The starting design is a nanobody that rests all three of its CDR loops on a largely helical face of its target, a transglycosylase SLT domain-containing protein. Every structure and outcome described here is a computed prediction, untested by experiment.

Target sequence: MIEILVGCLFPILLTPDTLTEYRECRETQYMVYSVEQWLPTIQSYFKDEDVVRAAKVIFCESSGRPTVVGQNTDGTNDVGLWQFNDNTWAWLKSKLGIIGERTNPEVATRYAAWLIYNDGWHHWNSSKHCWKGNYDV

Starting nanobody: QVQLQESGGGLVQAGGSLRLSCAGSGRTSSIYAVAWFRQAPGKEREFVSSINFFLDSTVYRDSVKGRFTIARDNAANAVYLQMNSLKPEDTAVYYCAATSLRRGERYWGQGTQVTVSS

Modelled complex:
Amino acid sequence: MIEILVGCLFPILLTPDTLTEYRECRETQYMVYSVEQWLPTIQSYFKDEDVVRAAKVIFCESSGRPTVVGQNTDGTNDVGLWQFNDNTWAWLKSKLGIIGERTNPEVATRYAAWLIYNDGWHHWNSSKHCWKGNYDV
Amino acid sequence: QVQLQESGGGLVQAGGSLRLSCAGSGRTSSIYAVAWFRQAPGKEREFVSSINFFLDSTVYRDSVKGRFTIARDNAANAVYLQMNSLKPEDTAVYYCAATSLRRGERYWGQGTQVTVSS
């Protein structure tokens, strides 16, 4: 896409190596562009070692869009930056007395972090093929 | 700010091995990729290898494929470049570069010399 050119400098000298770096930059730029704005929000609630993983989950779930809705075959919706399911969100609101909506990026990220640190990353297993890599430790 | 420190360079005979390490300090939580570059005297800096935690990928320049391996060192919270079957043409100053989720932010180390003798 045209926005891929922003922040990836086409090399002045066209060599196999400068082209390789440019291509890698372009491949990652869409992902980075999608989540860069949420970095401060992620850092407010996630431990340092988890910031990149959290950013990747957000990319995998919503492409960084805080109001996106995904429909499930059981009639429920996954909503927002973290794609919280209707049932999970209702449970969290009841359990924790949450004020705010899963479409609010601060609220969604705060309680994604709570859920991850109290119960685990498995709540996002449906997108695990996207965010869990060999380099995660 | 992020500070990077390379280590592991030195003098080695052709056919030998070295392991370079890129250790980061400061605000490293947003670093999603690390790359190695090298520059020989009188030549332009060239890409060697990269590891990307968003793409879950590693990339190598063709001339080092099968000889060099880039990986994360979990124990040291660092990225290393294992260089095997070294050749005189691998002689260069090696730099690591770290790329942040903050677009446009790239941090460079000061470099470590690798010298491969015949």

Residues are numbered sequentially along each chain, not by an antibody scheme. CDR1 lies against the target's Thr28, Val32 and Leu39 and hydrogen-bonds to Gln43. In CDR2, Phe54 nestles among target residues Met31, Val52, Ala55 and Lys56, and the binder's Asp56 forms a salt bridge with that lysine. CDR3 meets the target's Tyr33, Glu36 and Leu39. Each candidate is made from the baseline, the best design so far, and compared with it.

The first candidate carries N52K in CDR2, where Asn52 only grazes the target's Thr28 and Tyr135. Predicted binding with N52K worsens sharply, and the starting design remains the baseline. The variant cannot be placed reliably on the target, so no contacts explain the loss. A long, charged lysine may simply not fit where a short, neutral amide does.

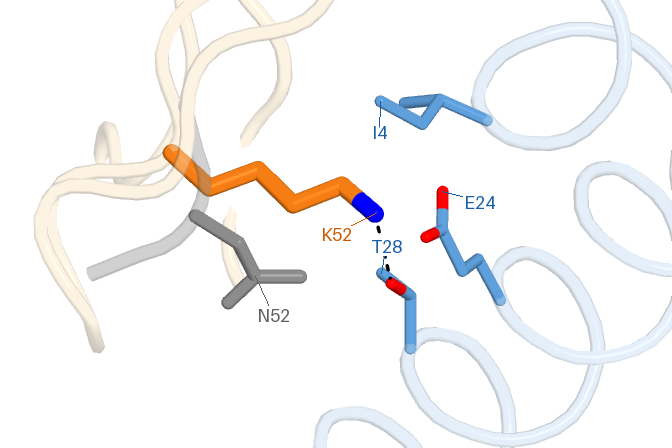
The N52K site, with the old side chain in gray, the new one in orange and target residues Ile4, Glu24 and Thr28 in blue. Throughout, dashed lines are the polar contacts of just the one model drawn; the description keeps to bonds found in a majority of the models.

The swap R103T shortens a CDR3 side chain. Arg103 leans on the target's Tyr33 and holds Glu36 through a salt bridge and a backbone hydrogen bond. The change seems to help in the prediction, and it enters the baseline. Threonine keeps the backbone bond and replaces the salt bridge with a hydrogen bond to Glu36. Elsewhere, the binder's Leu101 gains target Val32, while Phe54 loses target Val52. The charge pair appears dispensable, perhaps because a compact residue lets the loop settle against the helix.

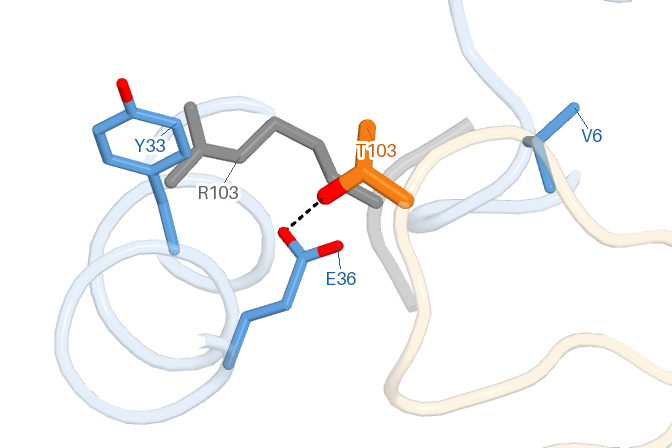
R103T beside target residues Val6, Tyr33 and Glu36.

In CDR1, Y32W enlarges a ring that touches the target's Thr28, Val32 and Val52 and hydrogen-bonds to the backbone of Gly7. Given Y32W, the binder is expected to bind less well, so tyrosine stays. Tryptophan keeps Thr28 and Val32 and reaches target Cys25, but gives up Val52 and the hydrogen bond. The slimmer, hydroxyl-tipped ring probably matches this site better.

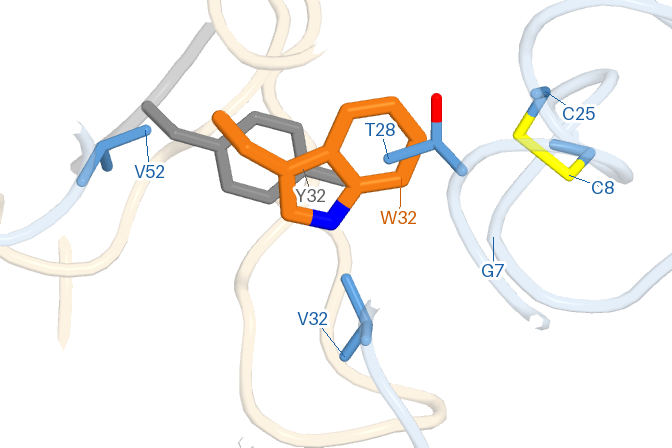
Y32W among target residues Gly7, Cys25, Thr28, Val32 and Val52.

The next candidate, G104N, adds a side chain at a CDR3 position that has no steady contact with the target. Judged against the baseline, its modelled hold is looser, and the swap is dropped. Asparagine touches the target's Gln29, but the neighboring binder residue Thr103 loses its hydrogen bonds to target Glu36. Glycine may permit a backbone shape on which those bonds depend.

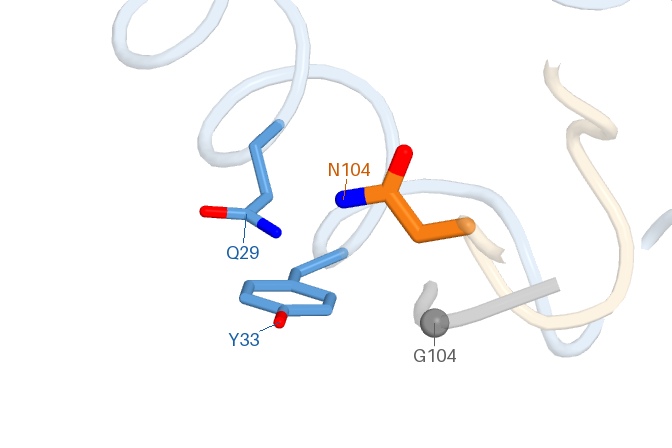
G104N near target residues Gln29 and Tyr33, with the old binder laid onto the new pose.

S29K replaces a CDR1 serine that hydrogen-bonds to the target's Gln43 and sits against Asp48 and Val51. Computed binding with S29K worsens greatly, and serine is retained. Of those partners, lysine keeps only Asp48, and it forms no salt bridge there. A nearby acid does not guarantee a charge pair, and the long chain seems to forfeit the close fit of serine.

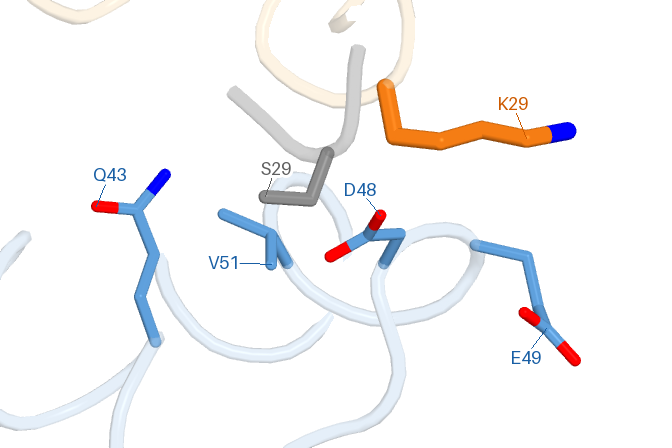
S29K with target residues Gln43, Asp48, Glu49 and Val51.

F53W enlarges a CDR2 ring that, in the current baseline, only brushes the target's Lys56. The change appears to help predicted binding and is carried forward. Trp53 rests on target Val52, and the effects spread: Leu101 reaches target Ala55, and the binder's Phe47 and Asp62 engage target Asp17, although Thr58 leaves target Tyr135. The larger ring probably reaches a hydrophobic surface that phenylalanine left unused, adjusting how the whole nanobody sits.

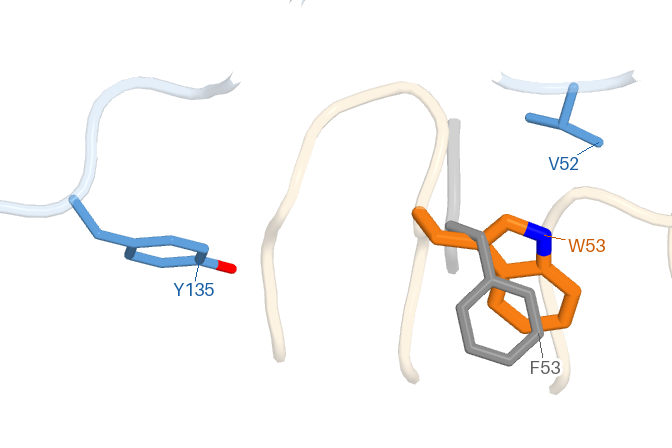
F53W alongside target residues Val52 and Tyr135.

A33R puts a long, positive side chain in place of a CDR1 alanine with no lasting target contact. With this swap, the binder is predicted to bind more weakly, so alanine remains. Arginine does form salt bridges with the target's Glu21 and Glu24. However, the binder's Ser57 loses its hydrogen bond to Glu24, and Phe47 and Phe54 part from target Asp17 and Thr28, respectively. The new charge pairs apparently do not repay what they displace.

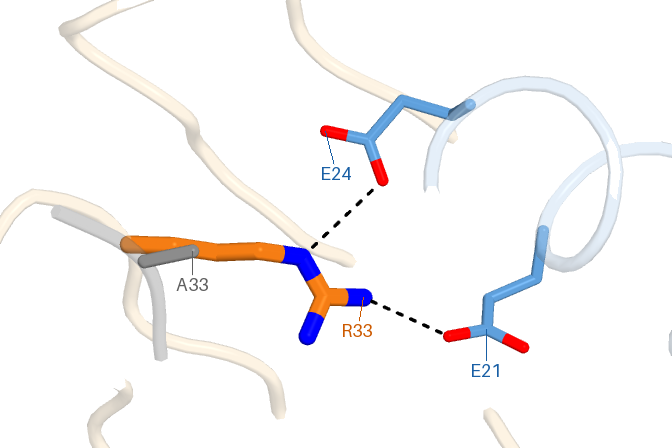
A33R with target residues Glu21 and Glu24.

S57N alters that CDR2 serine, which has a backbone hydrogen bond to the target's Tyr135 as well as its bond to Glu24. Against the baseline, the variant's predicted grip is looser, and it is set aside. Asparagine still bonds to Glu24 but not to Tyr135, while Phe47 loses target Asp17 and Leu101 loses target Ala55. Even a modest increase in size here may shift distant parts of the interface.

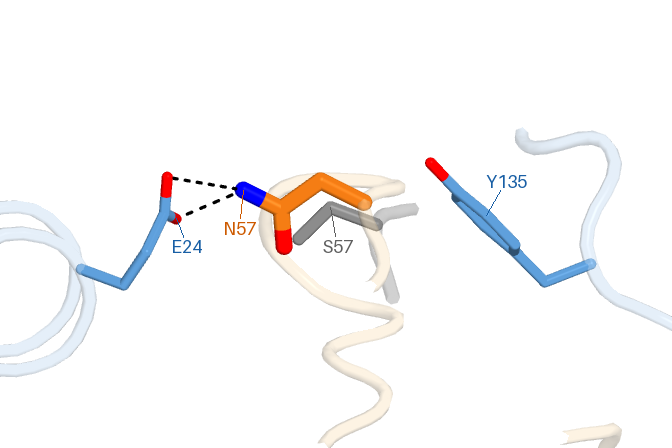
S57N with target residues Glu24 and Tyr135.

The next candidate combines L101R and G104R in CDR3. Leu101 sits among the target's Val32, Leu39, Val52 and Ala55, whereas Gly104 only skims Leu5, Val6, Gly7 and Gln29. Predicted binding with the pair worsens severely, and neither swap is kept. No dependable bound arrangement emerges. Forcing a charge into the hydrophobic patch around the leucine is a plausible cause, but its effect cannot be separated from the loss of glycine.

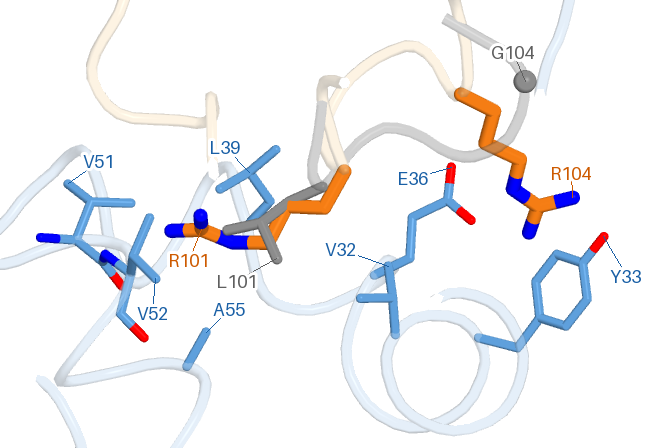
L101R and G104R laid onto the earlier design's pose, with target residues including Val32, Glu36, Leu39, Val52 and Ala55.

W53I and F54N together replace the adjacent rings of CDR2. Trp53 touches target Val52, while Phe54 contacts the target's Thr28, Met31, Val32, Ala55 and Lys56 and makes a backbone hydrogen bond to the lysine. The change seems to hurt badly in the prediction, and both rings stay. The variant's position on the target is uncertain. Removing so much nonpolar surface probably undermines the interface, though neither swap can be blamed alone.

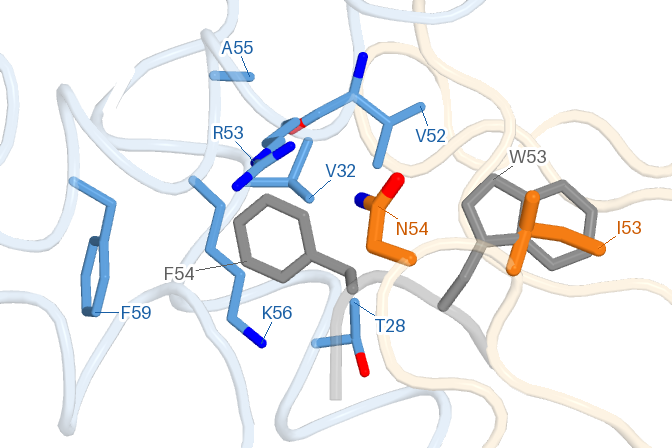
W53I and F54N laid onto the earlier design's pose, with target residues including Thr28, Val32, Val52, Ala55, Lys56 and Phe59.

L101I moves the branch point of the CDR3 side chain that lies against the target's Val32, Leu39, Val52 and Ala55. Given L101I, the binder is expected to bind about as well as before, so the baseline keeps leucine. Isoleucine retains Val32 and Leu39 and trades the others for target Glu36, while the binder's Arg72 gains a salt bridge to target Asp136. The site seems to tolerate a different shape when the residue remains hydrophobic.

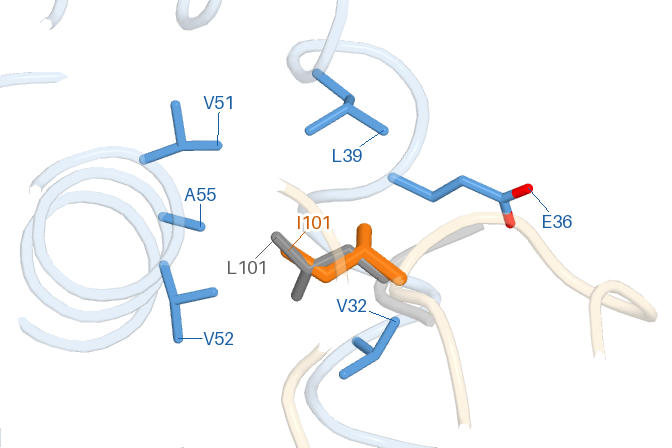
L101I among target residues Val32, Glu36, Leu39, Val51, Val52 and Ala55.

Y32E and L55D introduce acids into CDR1 and CDR2. Tyr32 lies on the target's Thr28, Val32 and Val52, and Leu55 on its Glu24, Thr28 and Met31. Compared with the baseline, this variant's computed hold is far looser, and both swaps are discarded. It finds no well-defined placement. Carboxylates are costly to bury against nonpolar groups, and target Glu24 may repel the aspartate, but each swap's share is unknown.

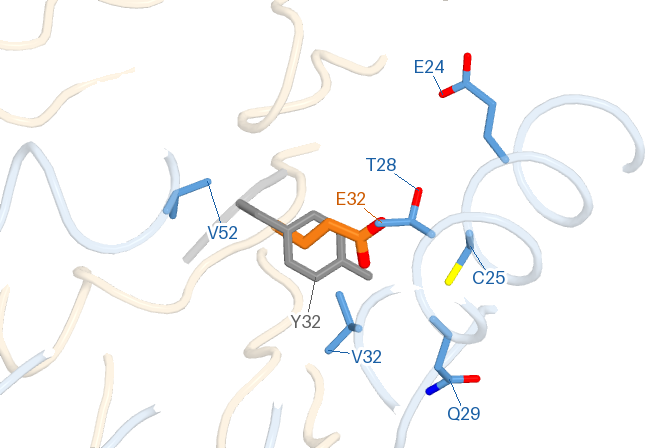
Y32E laid onto the earlier design's pose, with target residues including Glu24, Thr28, Val32 and Val52.

R102L exchanges a CDR3 arginine that rests on the target's Leu39 for a hydrophobic residue. Modelled binding with R102L worsens greatly, so arginine stays. Leucine still touches Leu39, but the binder's Ser30, Tyr32 and Leu101 lose target Leu39, Val32 and Ala55, respectively. Meanwhile, its Ile51 and Thr58 meet target Tyr135, and Arg72 pairs with target Asp136. The local contact does not explain the result, but the wider pattern suggests a tilt away from the helices toward the target's terminal loop.

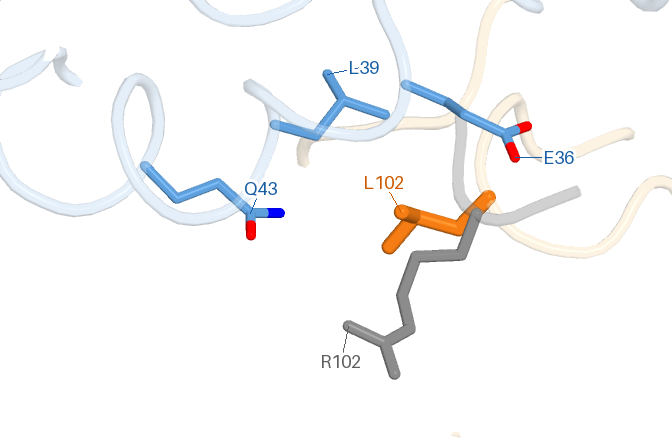
R102L near target residues Glu36, Leu39 and Gln43.

Another candidate pairs L55V with T103I. Leu55 touches the target's Glu24, Thr28 and Met31, while Thr103 hydrogen-bonds to target Glu36 through both side chain and backbone. The change seems to help predicted binding, and both swaps join the baseline. Val55 keeps only Met31. Ile103 preserves the backbone bond and fits against the target's Ile4, Gln29, Val32, Tyr33 and Glu36. Elsewhere, the binder's Phe47 and Arg61 lose their packing against target Asp17, and Val59 eases off target Thr20. Broader packing by isoleucine may outweigh these losses, although neither swap is tested alone.

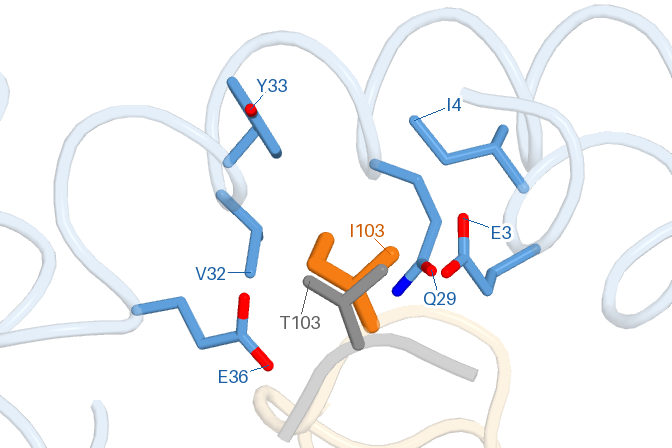
T103I among target residues Glu3, Ile4, Gln29, Val32, Tyr33 and Glu36.

S57Y and T99S alter CDR2 and CDR3 together. Ser57 hydrogen-bonds to target Glu24, and Thr99 makes only glancing contact with target Cys25 and Gln29. Given both swaps, the binder is predicted to bind far less well, and the baseline stands. Tyr57 merely grazes the target's Glu24 and Tyr135, Ser99 hardly reaches target Gly7, and Tyr32 loses a hydrogen bond to target Gln29. Crowding at position 57 would agree with the S57N result, but T99S may also contribute.

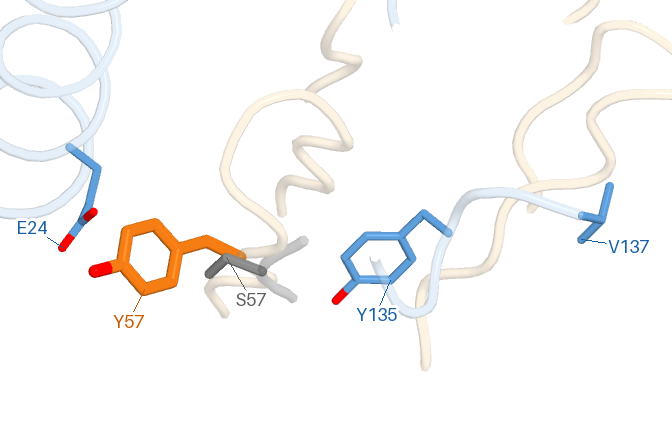
S57Y with target residues Glu24, Tyr135 and Val137.

S29H returns to the CDR1 serine that bonds to the target's Gln43 and touches Asp48 and Val51. Judged against the baseline, the variant's predicted hold is looser, so serine stays. Histidine keeps all of these contacts and adds packing against Gln43, so the contacts do not account for the decline. Taken with S29K, the result suggests a preference for a small residue.

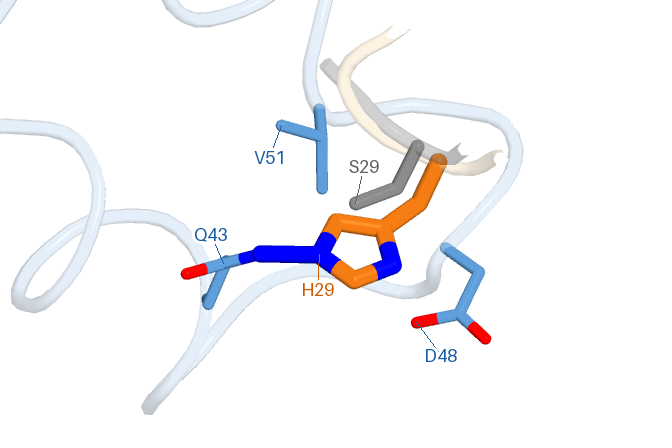
S29H with target residues Gln43, Asp48 and Val51.

V59I adds a carbon to a CDR2 valine that scarcely reaches the target's Thr20 and Glu24. Predicted binding with V59I holds about level, and the baseline keeps valine. Isoleucine settles against both residues, and the binder's Val55 also meets Glu24. Extra nonpolar contact with these polar side chains is apparently worth little.

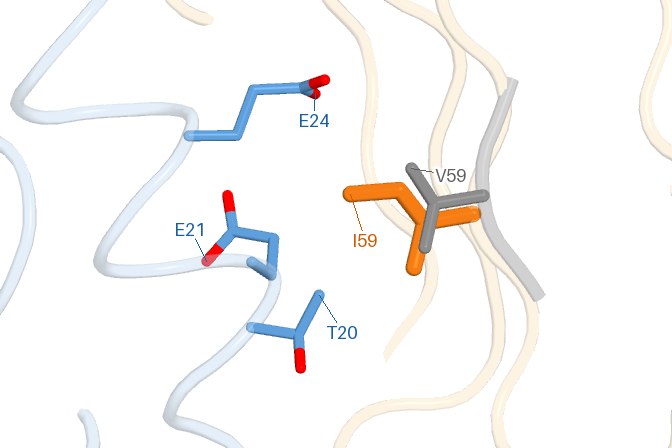
V59I beside target residues Thr20, Glu21 and Glu24.

The best design overall is the L55V and T103I candidate, which differs from the start by F53W, L55V and R103I. It is predicted to bind far better than the starting design, and its interface is modelled with confidence.

Final nanobody: QVQLQESGGGLVQAGGSLRLSCAGSGRTSSIYAVAWFRQAPGKEREFVSSINWFVDSTVYRDSVKGRFTIARDNAANAVYLQMNSLKPEDTAVYYCAATSLRIGERYWGQGTQVTVSS

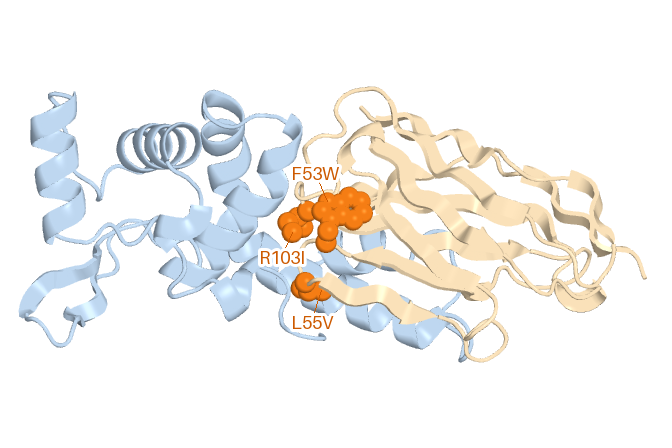
The whole final complex, with the target in pale blue, the binder in pale orange and the side chains that differ from the start as orange spheres.

Against this target, the predictions favor a binder that covers the helical surface around target Met31, Val32, Leu39, Val52 and Ala55 with aromatic and aliphatic side chains. On the binder, that means tyrosine at 32, tryptophan at 53, phenylalanine at 54 and leucine or isoleucine at 101. Position 103 favors an uncharged, branched residue that preserves the backbone bond to target Glu36, and the best combination tried is isoleucine there with valine at 55.

Around this core, the predictions favor small residues: Ser29, Asn52 and Ser57 hydrogen-bond to the target's Gln43, Thr28 and Glu24, respectively, and the backbone of Gly104 bonds to target Gln29. Arginine is strongly preferred to leucine at 102. The binder's Asp56, Arg61 and Arg106 pair with target Lys56, Asp17 and Glu21, and its framework residues Phe37 and Trp108 cover target Ile12, although no swap tests these contacts. The changes to avoid, by these predictions, are bulk at the small positions, new charges in the hydrophobic core, loss of the CDR2 rings, and any added contact that costs neighboring residues their fit.